Q: What is the target?

A: It is a bacterial phosphopantothenoylcysteine decarboxylase/phosphopantothenate--cysteine ligase, an enzyme of coenzyme A synthesis. The site combines hydrophobic side chains with exposed backbone in loops and at helix ends. All structures and effects on binding here are computational predictions, not experimental measurements.

Q: The target sequence, possibly a single domain, is: MNILFQLSGSIACYKACTVVSRLVQAGHTVQCVATESALKFIGAATLEGLSGRALLTETFAPGRWMEHIELNRWADISVLCPATANRLNKMASGVADDLLGNLWLTHDFAKPLFVAPAMNTRMWTHPVTQESVQKLESLGVTILRPDAGNLACGDVGEGRLMEPDAILRAILA

The starting nanobody, numbered sequentially along its chain, is: QLQLVESGGGLVQAGGSMRLSCAASRNIRGYRMGWHRQAPGKQRELVAKIYFNLIEYADSVKGRFTISRDNTKNTVYLQMNSLKVEDTAVYYCAAHLPAYSEDYWGQGTQVTVSS

How do they meet?

A: In the binder's CDR1, Arg29 and Arg32 hydrogen-bond to target backbone. Its CDR2 residues Tyr51, Phe52, Asn53 and Leu54 gather around the target loop from Ala110 to Pro112. In CDR3, Pro98 and Ala99 reach target Thr142, Met162 and Ala170. Each step is compared with the baseline, the best design so far.

Q: What does Pro98Leu do in CDR3?

A: It is expected to reduce affinity sharply. Proline rests against target Thr142 and Ala170, whereas leucine yields no reliable binding arrangement. The compact ring may both fit this surface and shape the loop.

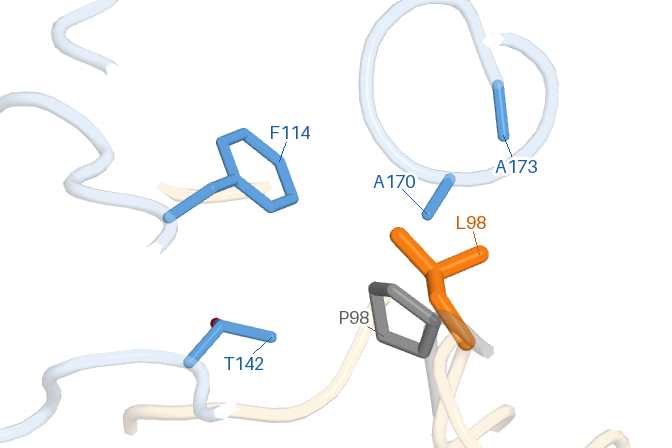
Pro98Leu near target Thr142 and Ala170, with the old side chain gray, the new one orange and target residues blue. Here and below, any dashes link polar atoms that lie close in one sampled model; the description keeps to bonds found in a majority of the models.

Q: And Arg29Glu in CDR1?

A: The calculation strongly disfavors it. Arginine hydrogen-bonds to the target's Leu139 backbone and lies against Gly140. The variant cannot be placed confidently, perhaps because glutamate cannot donate a hydrogen bond to a backbone carbonyl.

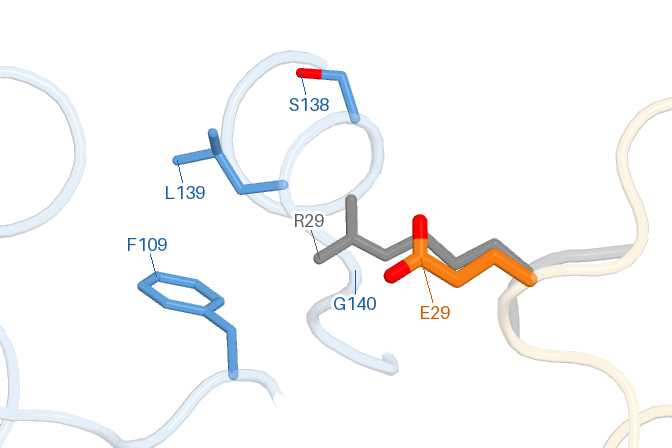
Arg29Glu, overlaid on the baseline pose, near target Leu139 and Gly140.

Q: What about Arg32Leu?

A: A large loss of affinity is predicted. Arginine bonds to the backbone of target Ala170, Ile171 and Ala173, at a helix end where free carbonyls suit a positive donor. Leucine offers no such group, and its complex is uncertain.

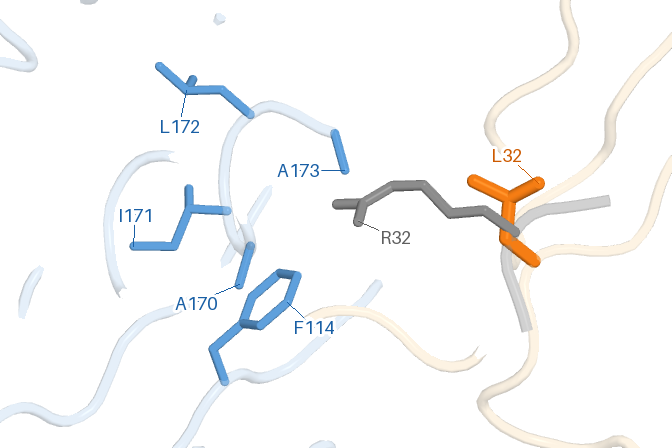
Arg32Leu beside target Ala170, Ile171 and Ala173.

Q: How does Gly30Asn fare in CDR1?

A: It is expected to enhance affinity and joins the baseline. Glycine has no consistent contact, while asparagine settles against target Gly140. A side chain here probably covers surface that the target's glycine leaves open.

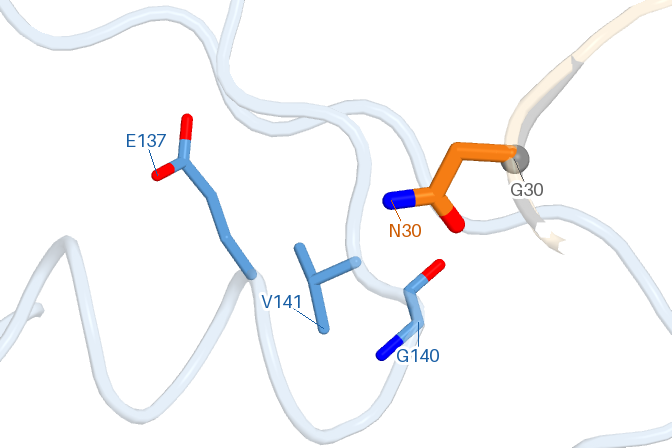
Gly30Asn near target Glu137, Gly140 and Val141.

Q: What happens with Pro98Tyr?

A: Predicted affinity falls steeply. Proline touches target Ala170 in this baseline, but tyrosine gives no dependable pose. Together with leucine, this suggests little tolerance for more bulk or a freer backbone.

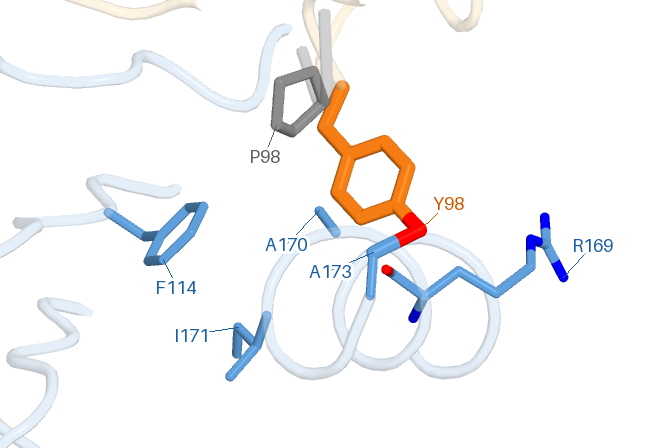
Pro98Tyr near target Phe114 and Ala170.

Q: And Asn53His in CDR2?

A: Expected affinity is about unchanged, so Asn53 stays. Asparagine touches target Ala110 and Lys111, with a backbone-to-backbone hydrogen bond to Ala110. Histidine keeps Lys111 but bonds to the target's Asp76 backbone instead. Binder Tyr51 also loses its bond to Thr142, and Leu54 its contact with Pro112, so gains and losses may cancel.

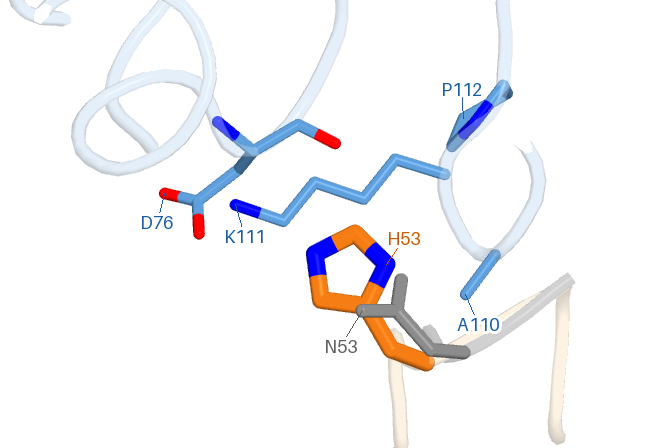
Asn53His among target Asp76, Ala110 and Lys111.

Q: What does Tyr51Trp do in the same loop?

A: This replacement is heavily disfavored by the calculation. Tyrosine lies against target Pro112 and Phe114 and hydrogen-bonds to Thr142. No convincing complex emerges with tryptophan, whose double ring may be too large.

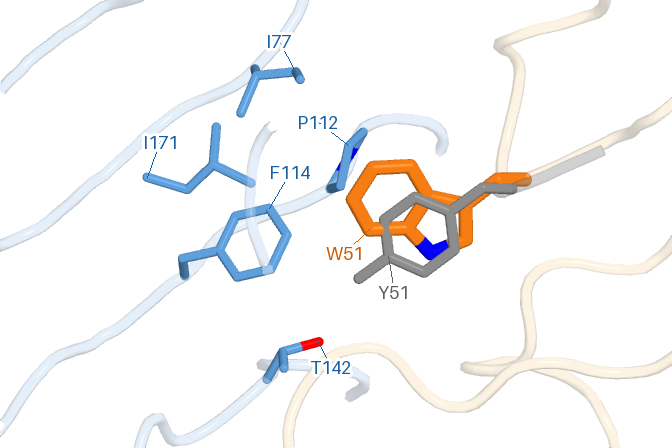
Tyr51Trp beside target Pro112, Phe114 and Thr142.

Q: How about Arg32Val?

A: It is expected to reduce affinity. Arginine here bonds to the backbone of target Ala170 and Ala173, while valine, short and nonpolar, makes no lasting contact.

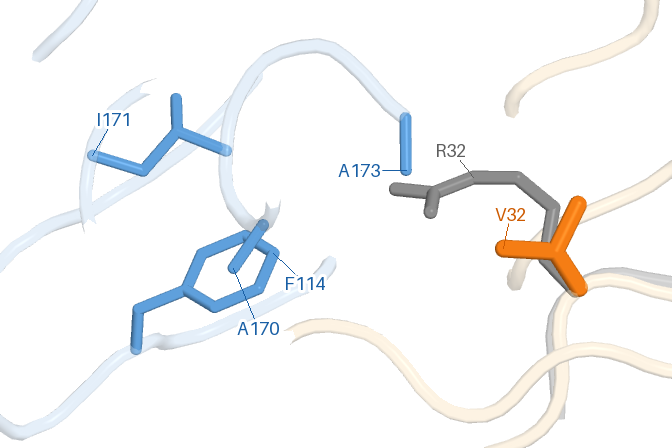
Arg32Val near target Ala170 and Ala173.

Q: And Asn53Asp?

A: The calculation disfavors it strongly. Asparagine's fit against target Ala110 and Lys111 gives way to an uncertain pose. Since the shapes are similar, charge is a plausible cause, perhaps through repulsion from target Asp76.

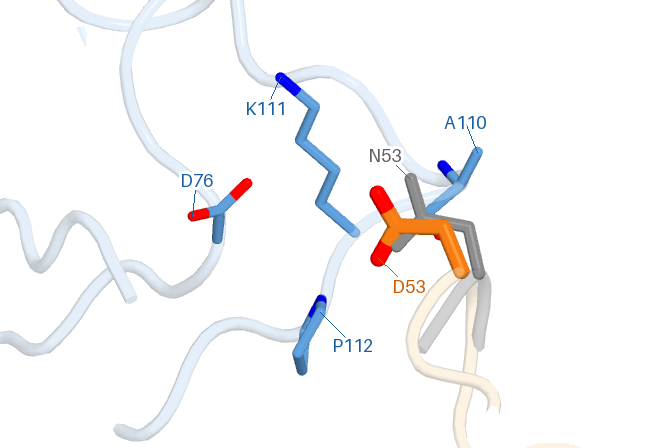
Asn53Asp, overlaid on the baseline pose, near target Asp76, Ala110 and Lys111.

Q: What if Arg29Val, Tyr51Gln and Phe52Trp come together?

A: Affinity is expected to drop greatly. In the baseline, Arg29 meets target Leu139 and Gly140, Tyr51 meets Pro112, Phe114 and Thr142, and Phe52 covers Ala110 through Pro112. The variant has no reliable placement, and no single replacement can be blamed.

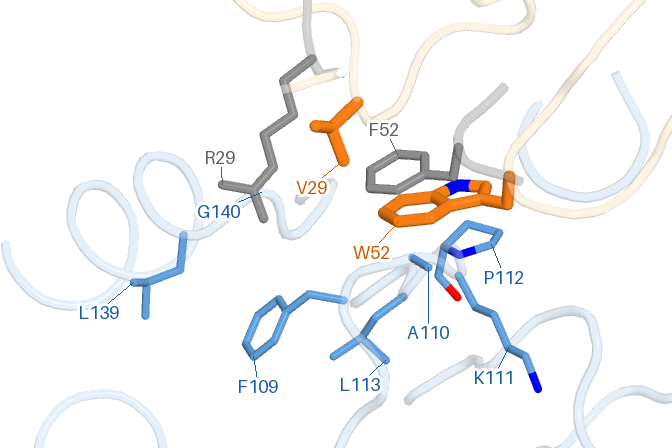
Phe52Trp and Arg29Val near target Ala110, Pro112, Leu139 and Gly140.

Q: What about Tyr51Phe?

A: The calculation favors it, and it is carried forward with Asn30. The ring still meets target Pro112 and Phe114 without the bond to Thr142, and binder Phe52 gains contact with target Gly140. The hydroxyl's bond may not have repaid the cost of shedding water.

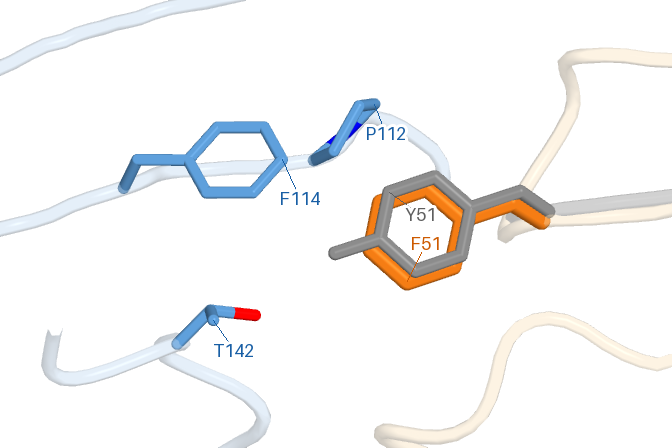
Tyr51Phe beside target Pro112, Phe114 and Thr142.

Q: How does Arg32Ser compare?

A: Lower affinity is predicted. In this baseline arginine simply rests against target Ala173, and serine, though polar, seems too short to hold any contact.

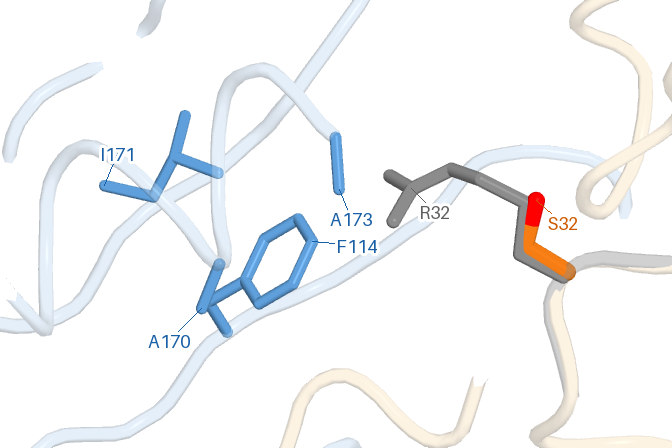
Arg32Ser near target Ile171 and Ala173.

Q: And Arg32Ala?

A: This step is also expected to reduce affinity. Alanine loses the contact with target Ala173, and binder Lys49 loses its hydrogen bond to that residue's backbone. Arginine may help keep the two aligned.

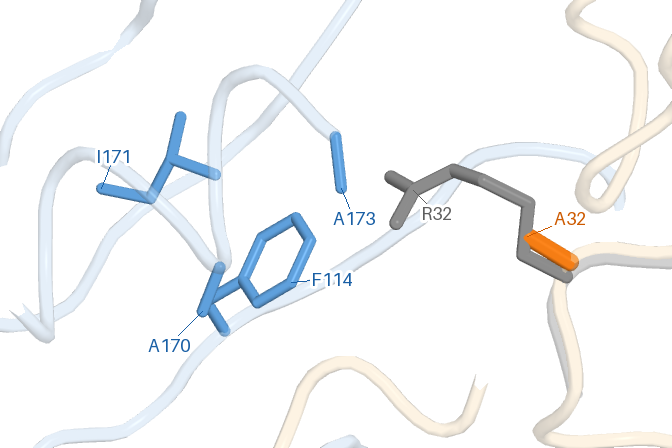
Arg32Ala near target Ala170 and Ala173.

Q: What comes of combining Asn30Ser, Arg32Ala and, in CDR2, Lys49Trp?

A: The set is strongly disfavored by the calculation. Baseline Asn30 touches target Gly140 and bonds to the Glu137 backbone, while binder Arg32 and Lys49 both engage Ala173. The variant cannot be positioned reliably. Arg32Ala alone costs less, so one or both other replacements probably add to the loss.

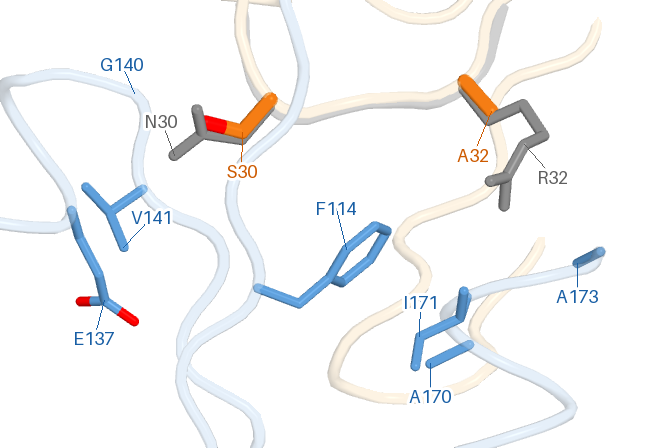
Arg32Ala and Asn30Ser, overlaid on the baseline pose, near target Glu137, Gly140 and Ala173.

Q: What does Arg32Phe do?

A: It lowers predicted affinity. Phenylalanine touches target Ala173 just as arginine does, so the contacts do not explain the difference. Positive charge may matter beside this helix end.

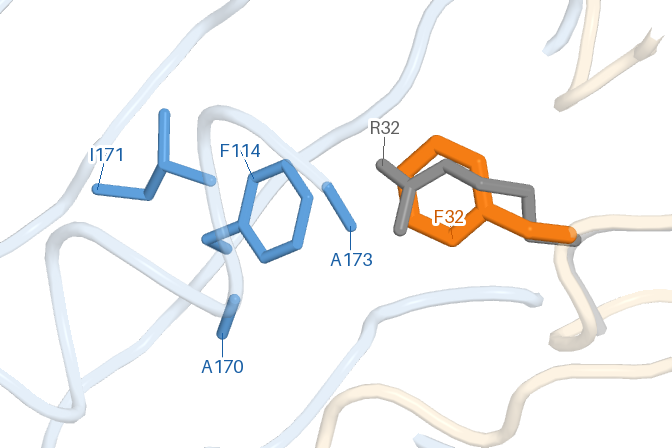
Arg32Phe near target Phe114 and Ala173.

Q: And Asn53Pro?

A: A steep reduction in affinity is expected. Asn53 pairs its backbone with that of target Ala110, whereas proline leaves the complex uncertain. Proline lacks a backbone NH and restricts loop shape, either of which could disrupt that pairing.

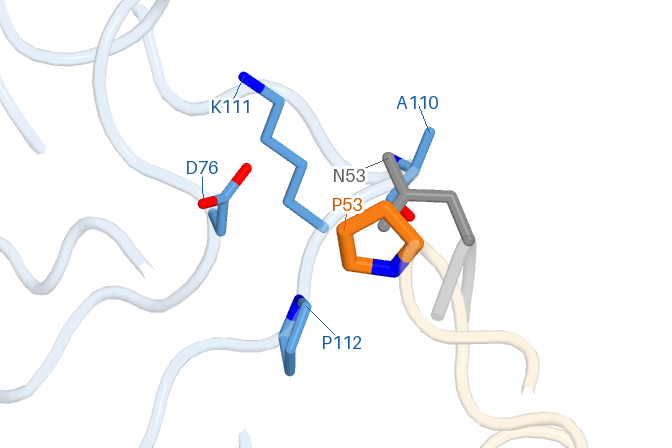
Asn53Pro, overlaid on the baseline pose, near target Ala110 and Lys111.

Q: How about Lys49Val and Asn53Val, with Tyr100Asp in CDR3?

A: Together they are expected to reduce affinity greatly. The baseline residues hydrogen-bond to target Ala173, Ala110 and Arg145, respectively, and no trustworthy pose remains after replacement. Several polar links may be disturbed, but their effects cannot be separated.

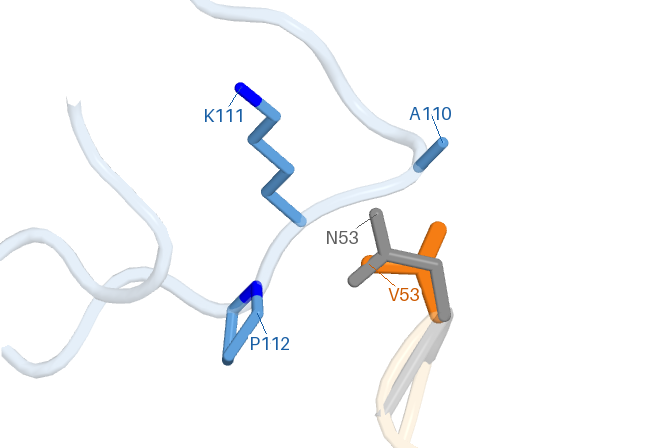
Asn53Val, overlaid on the baseline pose, near target Ala110, Lys111 and Pro112.

Q: And Asn30Val, with Ala99Gly and Ser101Pro in CDR3?

A: The calculation favors this set, which becomes the baseline. Val30 keeps contact with target Gly140 but drops the bond to Glu137. Gly99, like alanine, only grazes the target around Leu144 and Met162, and neither residue at 101 makes steady contact. Binder Pro98 gains contact with target Phe114 and Thr142, while Phe52 leaves Gly140 and Tyr100 no longer lies against Arg145. CDR3 may settle differently, though no replacement can be credited alone.

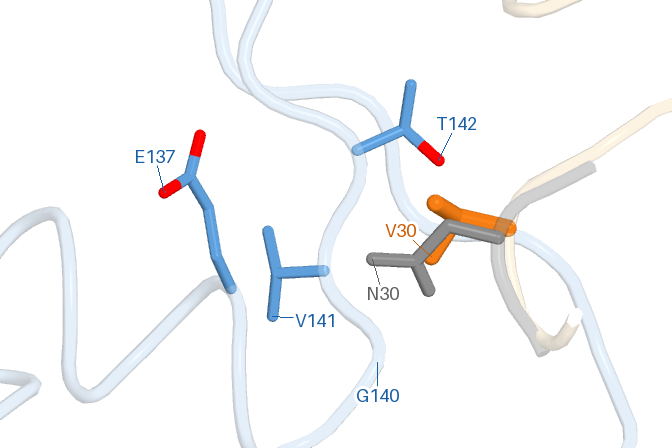
Asn30Val near target Glu137, Gly140 and Thr142.

Q: Which design ranks highest overall?

A: The one carrying Gly30Val, Tyr51Phe, Ala99Gly and Ser101Pro relative to the start. Its predicted affinity is far higher, and its modelled interface is moderately confident.

Its sequence is: QLQLVESGGGLVQAGGSMRLSCAASRNIRVYRMGWHRQAPGKQRELVAKIFFNLIEYADSVKGRFTISRDNTKNTVYLQMNSLKVEDTAVYYCAAHLPGYPEDYWGQGTQVTVSS

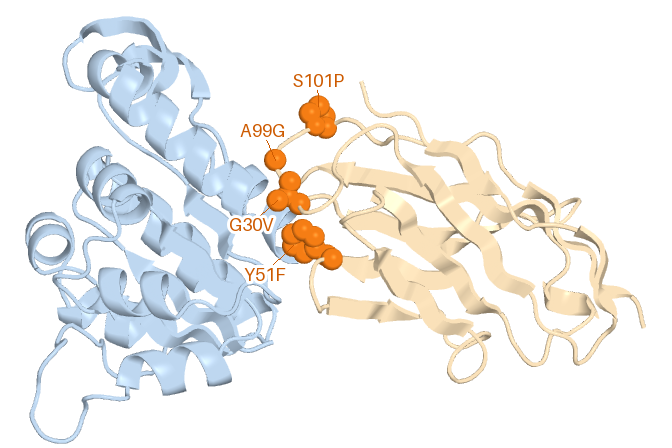
The final complex, with the target pale blue, the binder pale orange and side chains that differ from the start as orange spheres.

Q: What does this target want from a binder?

A: In CDR1, the predictions favor long, positive donors facing exposed backbone: Arg29 by target Ser138 and Leu139, and Arg32 by Ala170, Ile171 and Ala173. Between them, asparagine or valine at binder position 30 covers target Gly140.

In CDR2, they favor a plain aromatic ring, Phe51, on target Pro112 and Phe114. Binder Phe52 and Leu54 extend that hydrophobic patch, though neither is varied alone, and Asn53 pairs with the target's Ala110 backbone, with histidine a comparable alternative. In CDR3, compact Pro98 suits target Phe114, Thr142 and Ala170, while Tyr100 bonds to Arg145.

The predictions argue against acidic residues at binder positions 29 and 53, proline at 53, tryptophan at 51, bulky residues at 98, and small or hydrophobic replacements for Arg32.